# Reshaping a minibinder for actinorhodin polyketide synthase

The starting design is a 94-residue minibinder with four helices facing its target, actinorhodin polyketide synthase from Actinomycetes (possibly a single domain of it).

Starting design: DKIEEVLRIIKRLRNYSDEEFKEFLEKQAERFFRRLEKNKDNPKMVEKIEKRLERYLEMFESVDIDKFPEEEKKMIRRFRRFYRFLLEFIKRLR

Target: MATILSLDKLLALLSESAGEDESIDYTGDILDMEFEALGYDSLAMFNTVNRVERDYGISVGDDIVANAKTPRLLLAEINERLRAVG

Co-folded model of the target and the binder:
């Protein structure tokens, strides 16, 4: 059974990794906003990606944080890997 | 488990040369100062920035550094110094 990571789930993981409160307020279309503009530093992104790899049993590559700077790009990369496993 | 979190962060950085890791930390400092300058008049945002730094420092300080290979010990010590410096800086602005 193939698993797909939703934007809502990604944002929840980001909130948990940043150590902020667990709720996230949407402000319109954030899919193309860079994570830096959303307030997430590189360690928060490392922790999020590490959590995705651990929870879903996949590998997304060492450079994903440097290369996938928006939620749309990151979701596409992760979900490509999830479809390949499933 | 905090030691596993640190291990996975170090794993993503283990292939960095000393110069690449220095550049990584310099970029993180630039982002910190940019965010602080943007938010210096918003006490709630300054508090959030400080709490995140405290969480990062606590994570790196919570592990027994003697359990790591020497190259990874070096990275952990540099992370500890880096986040201690940023925390001292932001606390003096309050």
């Amino acid at each position: 059974m193939a698993t797909i990571l939703s934007l809502d789930k990604l944002l929840a993981l980001l909130s948990e990794s940043a150590g902020e409160d667990e709720s996230i307020d949407y402000t319109g279309d954030i899919l193309d906003m860079e994570f830096e503009a959303l307030g997430y530093d590189s360690l928060a992104m490392f922790n999020t990606v590490n959590r995705v790899e651990r929870d879903y049993g996949i590998s997304v590559g060492d450079d994903i944080v440097a290369n996938a700077k928006t939620p749309r790009l990151l979701l596409a990369e992760i979900n490509e890997r999830l479809r390949a496993v499933g | 488990d905090k030691i596993e979190e640190v291990l996975r962060i170090i794993k993503r950085l283990r292939n960095y040369s000393d110069e690449e890791f220095k550049e990584f930390l310099e970029k993180q400092a630039e982002r910190f100062f940019r965010r602080l300058e943007k938010n210096k008049d918003n006490p709630k945002m300054v508090e959030k920035i400080e709490k995140r730094l405290e969480r990062y420092l606590e994570m790196f300080e919570s592990v027994d550094i003697d359990k790591f290979p020497e190259e990874e010990k070096k990275m952990i010590r540099r992370f500890r110094r880096f986040y201690r410096f940023l925390l001292e800086f932001i606390k003096r602005l309050r």

The binder's first helix lies against target Phe46, Asn50 and Glu53. Side chains from its other helices gather around target Leu43, while arginines pair with target Glu20, Glu36 and Asp41.

None of these binders has been made or assayed; all structures and binding effects are predictions. Each round alters the template, the best design so far, and its substitutions carry forward only if the variant becomes the new template.

## Round 1

Does methionine in place of Tyr83 improve predicted binding?

Result: No, it makes predicted binding far worse. The binder's Tyr83, on helix 4, rests against target Leu43, and with methionine the complex has no reliable model. Methionine is hydrophobic but flexible, so the broad, rigid ring probably matters here.

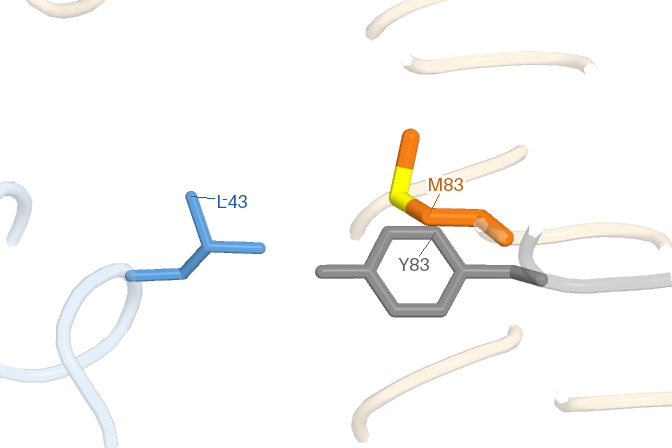
Methionine in place of Tyr83 near target Leu43, with the old side chain gray, the new one orange and target residues blue. These views use one predicted model apiece and draw its polar contacts as dashes; the text follows the consensus of the predictions, so the two can differ.

## Round 2

What do asparagine in place of Arg34 and leucines in place of Tyr56 and Tyr83 do to binding?

Result: They greatly weaken predicted binding, leaving the pose uncertain. In the template, Arg34 forms a salt bridge with target Glu36, both tyrosines touch target Leu43, and Tyr56, on helix 3, hydrogen-bonds to target Asp41 and the Ala44 backbone. Given round 1, losing the ring at 83 may be enough, though nothing isolates it here.

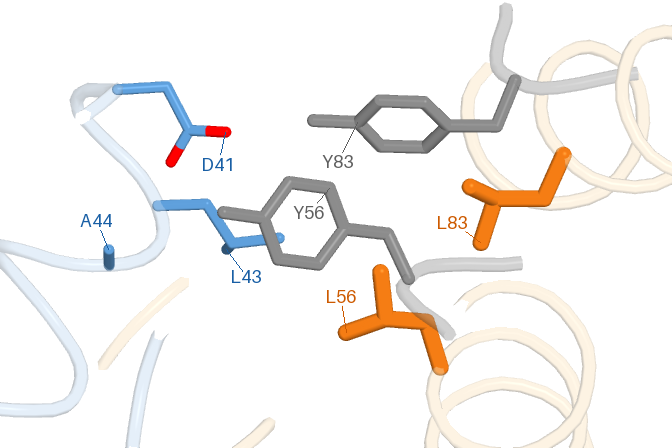
Leucines in place of Tyr56 and Tyr83, with target Asp41, Leu43 and Ala44.

## Round 3

True or false: with glycine in place of Glu4, tyrosine in place of Arg12 and aspartate in place of Arg34, the binder is predicted to hold less tightly than the template.

Result: True, and its placement becomes unclear. Glu4 only grazes target Arg54, but Arg12, on helix 1, lies along target Phe46 and Val49, hydrogen-bonds to Asn50 and the Gly61 backbone, and pairs with Glu53. Tyrosine cannot supply that charge, and the binder's Asp34 could repel target Glu36. Either might explain the loss.

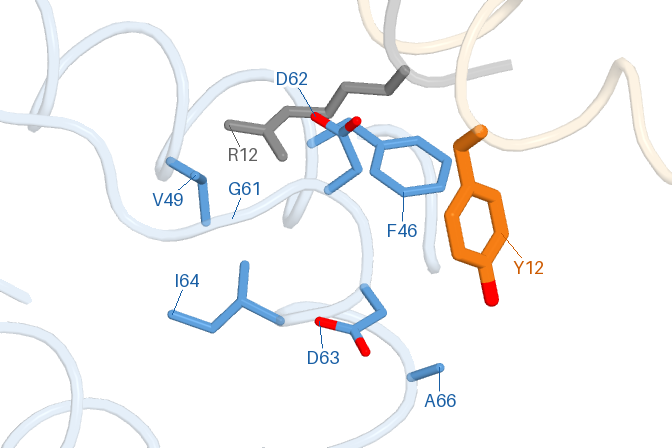
Tyrosine in place of Arg12, with target residues including Phe46, Val49 and Gly61.

## Round 4

What happens to binding with tyrosines in place of Phe24 and Phe60 and glutamate in place of Arg35?

Result: It is predicted to fall sharply, with no dependable pose. Both phenylalanines contact target Leu43, and Phe24, on helix 2, also meets target Ser42 and Phe46. Arg35 touches target Gly39. Added hydroxyls may suit the hydrophobic patch poorly, and glutamate brings negative charge toward an acidic region.

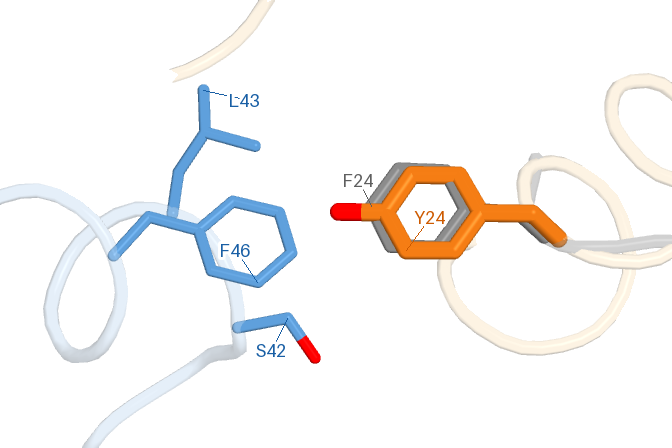
Tyrosine in place of Phe24, laid onto the earlier design's pose, with target Ser42, Leu43 and Phe46.

## Round 5

Is the version with glutamines in place of Arg55 and Phe60 and phenylalanine in place of Tyr56 a better binder than the template?

Result: No, it is predicted to be far poorer, and cannot be placed reliably. These helix 3 substitutions remove the arginine that hydrogen-bonds to the backbone of target Ala18 and Gly19, the hydroxyl suited to target Asp41, and a ring beside target Leu43. Their separate costs are unknown.

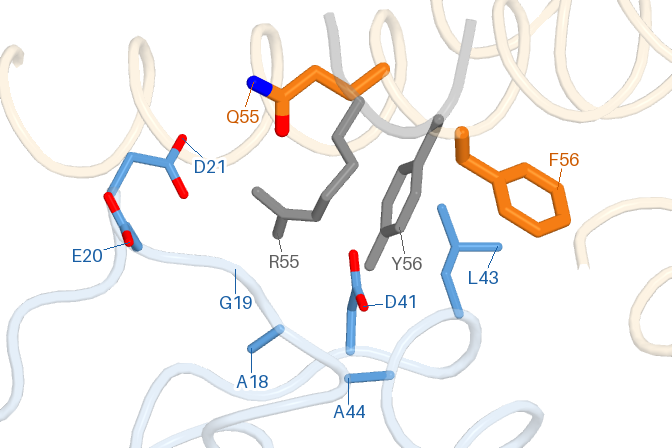
Phenylalanine in place of Tyr56 and glutamine in place of Arg55, with target residues including Ala18, Gly19, Asp41 and Leu43.

## Round 6

Does serine in place of Arg55 improve predicted binding?

Result: No, it is roughly neutral, and the template stays. Serine makes no lasting contact where arginine reached target Ala18 and Gly19. Elsewhere, the binder's Lys38 engages target Asp21 and Ser23, and its Arg52 meets target Ala18, perhaps compensating. Arg55 appears dispensable, which points to the other substitutions in round 5.

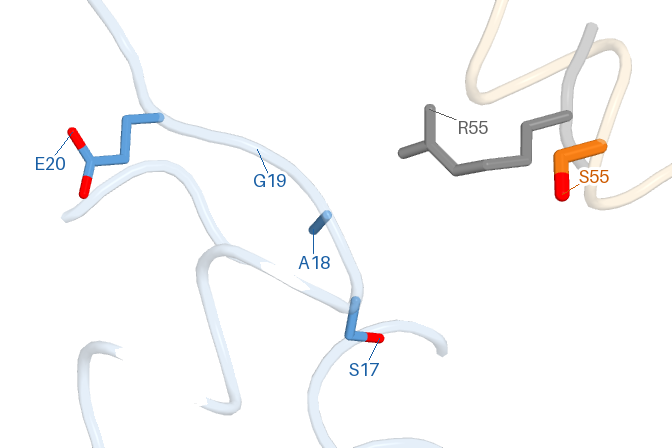
Serine in place of Arg55, with target Ser17, Ala18, Gly19 and Glu20.

## Round 7

What does glycine in place of Arg8 do to binding?

Result: It greatly strengthens predicted binding, and this variant becomes the template. Arg8 leaned against target Asn50, whereas Gly8 hydrogen-bonds to it through the backbone. The binder's Ile9 now reaches target Leu43 and its Lys11 pairs with target Glu53, though Arg12 leaves target Val49. Glycine usually destabilizes helices, but removing the side chain plausibly lets helix 1 settle closer.

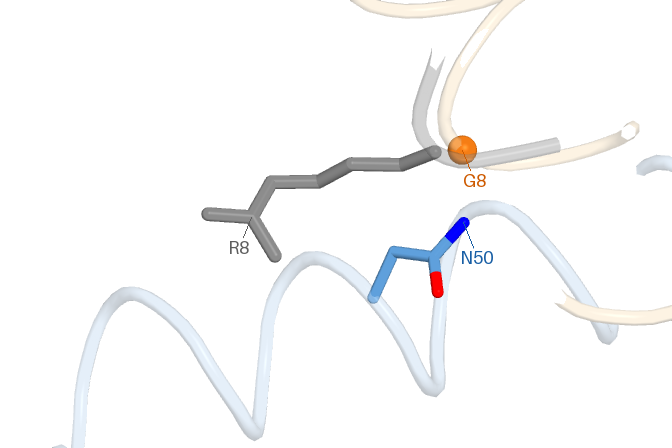
Glycine in place of Arg8, beside target Asn50.

## Round 8

True or false: glutamines in place of Ile9 and Arg12, with isoleucine in place of Arg31, give looser predicted binding than the template.

Result: True, much looser, with no trustworthy pose. Ile9 offered target Leu43 a hydrophobic partner, and Arg12 paired with target Glu53. Arg31, on helix 2, touched target Glu36 and Asp41 and hydrogen-bonded to the Tyr40 backbone. Each replacement changes the chemistry, so any could contribute.

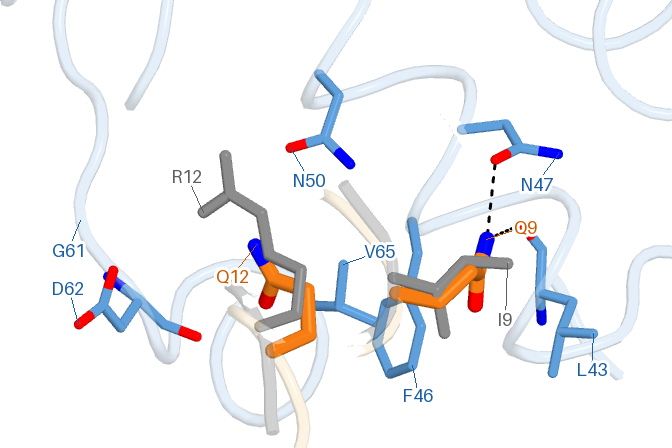
Glutamines in place of Arg12 and Ile9, with target residues including Leu43, Phe46 and Asn50.

## Round 9

What happens to binding with phenylalanine in place of Tyr56, glutamate in place of Phe60 and lysine in place of Tyr83?

Result: It is expected to drop steeply, and the pose is again unresolved. All three original rings touch target Leu43. Putting charges beside that hydrophobic side chain is probably costly, and position 56 also loses the hydroxyl suited to target Asp41.

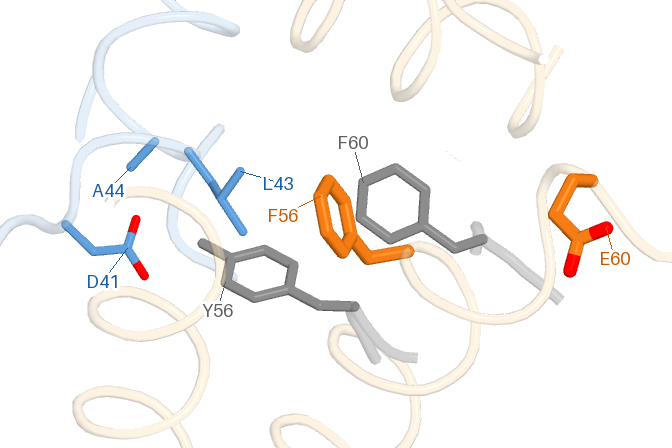
Phenylalanine in place of Tyr56 and glutamate in place of Phe60, with target Asp41, Leu43 and Ala44.

## Round 10

Is the version with tyrosine in place of Arg31, phenylalanine in place of Arg55 and leucine in place of Tyr56 a better binder than the template?

Result: Yes, it is predicted to be better, and it becomes the template. Tyr31 keeps the arginine's contacts and adds a hydrogen bond to the backbone of target Glu36. Phe55 covers target Ala18 and Gly19, where Arg55 had come merely to brush Ser17 and Asn47. Leu56 retains target Leu43 but gives up Asp41, which the binder's Phe32 now touches.

Hydrogen bonds from the binder's Glu5 and Gln28 also disappear. The new rings may outweigh these losses, but no substitution can be credited alone.

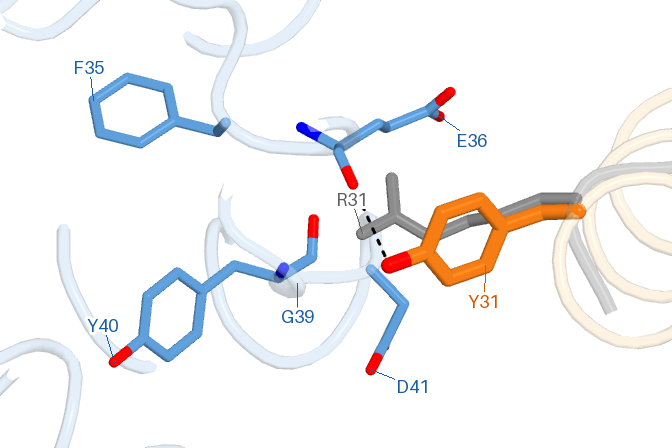
Tyrosine in place of Arg31, with target Phe35, Glu36, Gly39, Tyr40 and Asp41.

## Round 11

Do phenylalanine in place of Gln28, methionine in place of Leu56 and tyrosine in place of Phe79 improve predicted binding?

Result: No, they make it far worse. Met56 and Tyr79 preserve contact with target Leu43, while Phe28 presses against target Tyr40 and Asp41, where glutamine only skimmed the surface. The pose shifts: helix 1 gains contacts, but the binder's Tyr31 and Phe32 lose target Asp41. The bulky ring at 28 may be displacing its neighbors.

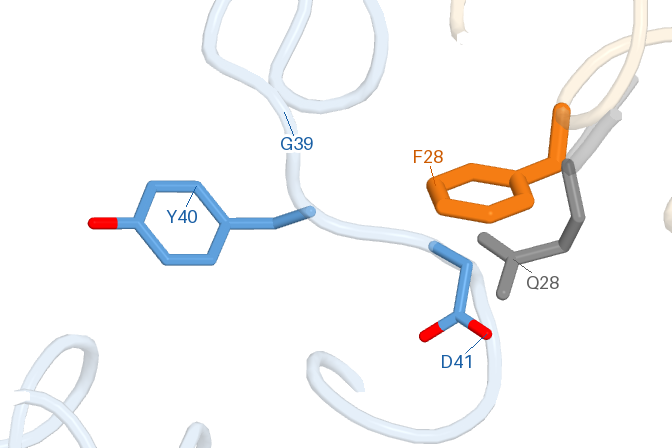
Phenylalanine in place of Gln28, with the old binder laid onto the new pose, beside target Gly39, Tyr40 and Asp41.

## Round 12

What do aspartate in place of Glu5, phenylalanine in place of Tyr31 and tyrosine in place of Leu56 do to binding?

Result: They greatly strengthen predicted binding, giving a new template. Asp5, on helix 1, keeps contact with target Asn47 and adds salt bridges to Arg51 and Arg54. Phe31 gives up tyrosine's hydrogen bonds but spreads across target Glu36, Gly39, Tyr40 and Asp41. The restored Tyr56 again hydrogen-bonds to target Asp41 and the Ala44 backbone.

The binder's Gln28 also bonds to target Asp41, although its Lys48 loses target Glu20. Better charge pairing and a fuller network around Asp41 could both contribute.

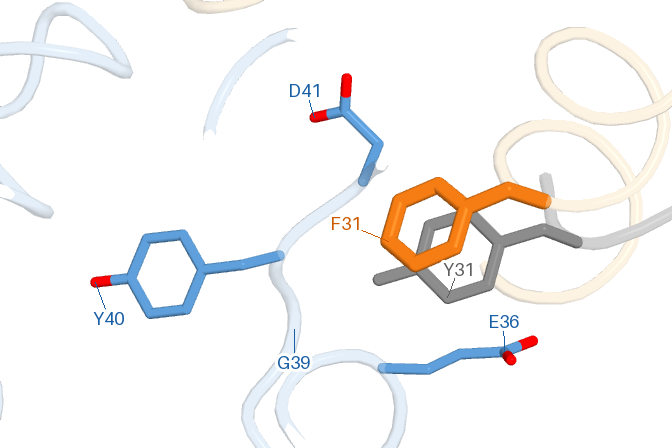
Phenylalanine in place of Tyr31, with target Glu36, Gly39, Tyr40 and Asp41.

## Round 13

True or false: valine in place of Arg35, lysine in place of Arg52 and tyrosine in place of Phe55 loosen predicted binding.

Result: True, the variant is predicted to bind less tightly. Val35 loses target Gly39. Lys52, on helix 3, keeps the salt bridges to target Glu20 and Asp41 but no longer touches Tyr40. Tyr55 trades target Ser17 for a hydrogen bond to Arg51. Reduced packing may be responsible, though the contacts do not settle it.

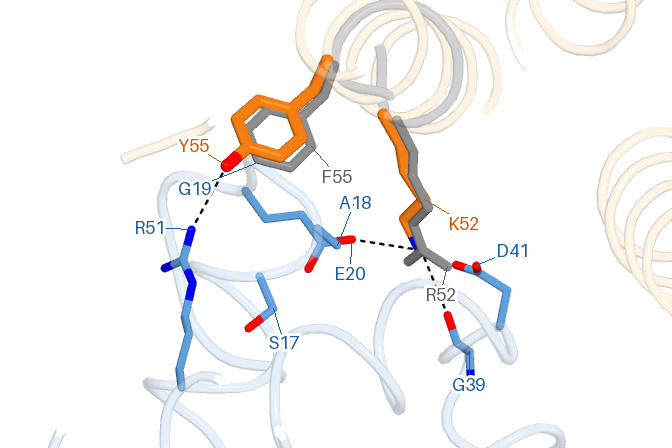
Lysine in place of Arg52 and tyrosine in place of Phe55, with target residues including Ala18, Glu20, Asp41 and Arg51.

## Round 14

What happens to binding with glutamines in place of Asp5 and Arg35 and arginine in place of Tyr56?

Result: It is predicted to go down a long way. Gln5 hydrogen-bonds to target Asn47 but forfeits the salt bridges to Arg51 and Arg54. Gln35 swaps target Gly39 for the Glu36 backbone. Arg56 pairs with target Asp41 but loses the Ala44 bond, and the binder's Phe32 leaves Asp41. The new polar contacts apparently cannot replace the old ones.

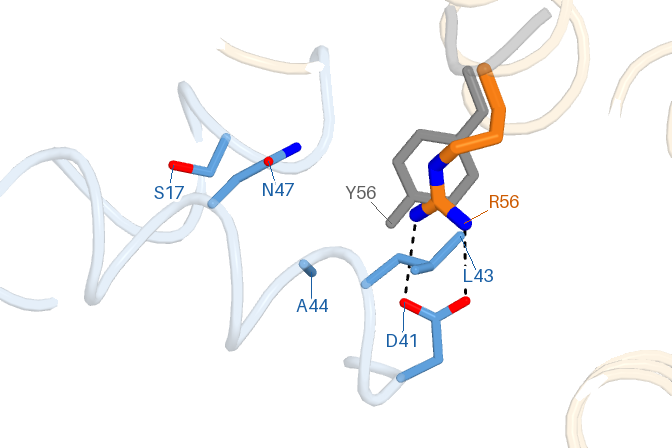
Arginine in place of Tyr56, with target residues including Asp41, Leu43 and Ala44.

## Round 15

Is the version with serine in place of Asp1, aspartate in place of Glu4 and arginine in place of Phe32 a better binder than the template?

Result: No, it is predicted to be far poorer. Position 1 stays clear of the target, and Asp4 holds target Arg54 as glutamate did. Arg32, on helix 2, turns a ring contact with target Asp41 into a salt bridge, but the binder's Arg52 and Tyr56 lose their bonds to that aspartate. Competition for Asp41 is a plausible cause.

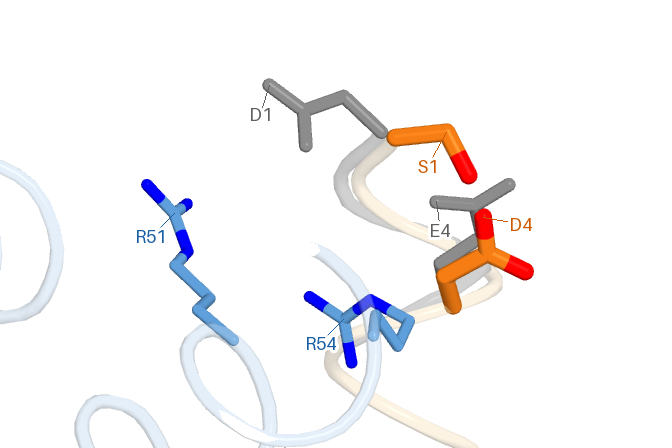
Aspartate in place of Glu4 and serine in place of Asp1, with target Arg51 and Arg54.

## Round 16

Does asparagine in place of Arg35 improve predicted binding?

Result: No, it is about neutral, so the template stays. Arg35 touches target Gly39, while asparagine makes no persistent contact. That contact seems to matter little, suggesting that the losses in rounds 4, 13 and 14 had other causes.

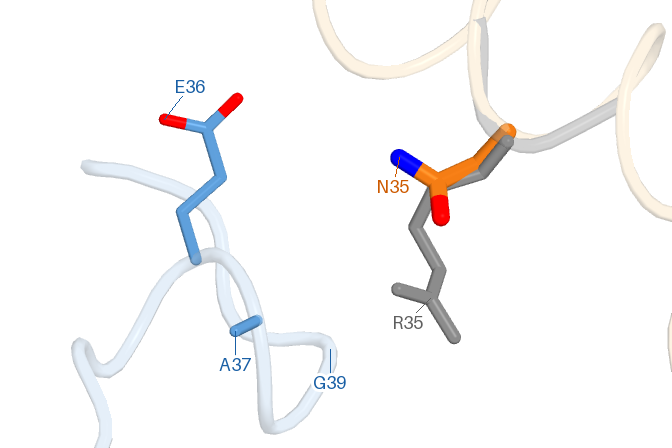
Asparagine in place of Arg35, with target Glu36, Ala37 and Gly39.

## What the predictions favor

The best design comes from round 12, with a confidently modelled interface and far better predicted binding than the start. It carries aspartate in place of Glu5, glycine in place of Arg8, and phenylalanines in place of Arg31 and Arg55.

Final design: DKIEDVLGIIKRLRNYSDEEFKEFLEKQAEFFFRRLEKNKDNPKMVEKIEKRLEFYLEMFESVDIDKFPEEEKKMIRRFRRFYRFLLEFIKRLR

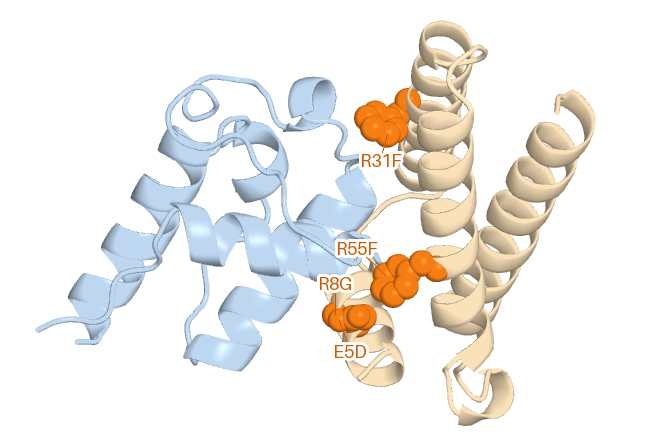
The final complex, with the target pale blue, the binder pale orange and side chains that differ from the start as orange spheres.

Around target Leu43 and Phe46, the predictions favor hydrophobic binder residues: Ile9, Leu13, Phe24, Phe60 and Tyr83. On helix 1, they favor glycine at 8 beside target Asn50, arginine at 12 for target Glu53, and aspartate at 5 for target Arg51 and Arg54. Target Asp41 is best served by the binder's Gln28, Arg52 and Tyr56, flanked by Phe31 and Phe32, with Phe55 covering target Ala18 and Gly19.

Only the preferences at 8 and 83 rest on single substitutions, as does the apparent tolerance at 35 and, in the starting design, 55. The predictions argue against losing the ring at 83 and, more tentatively, against polar or charged replacements beside target Leu43, extra bulk at 28, and additional arginines crowding target Asp41.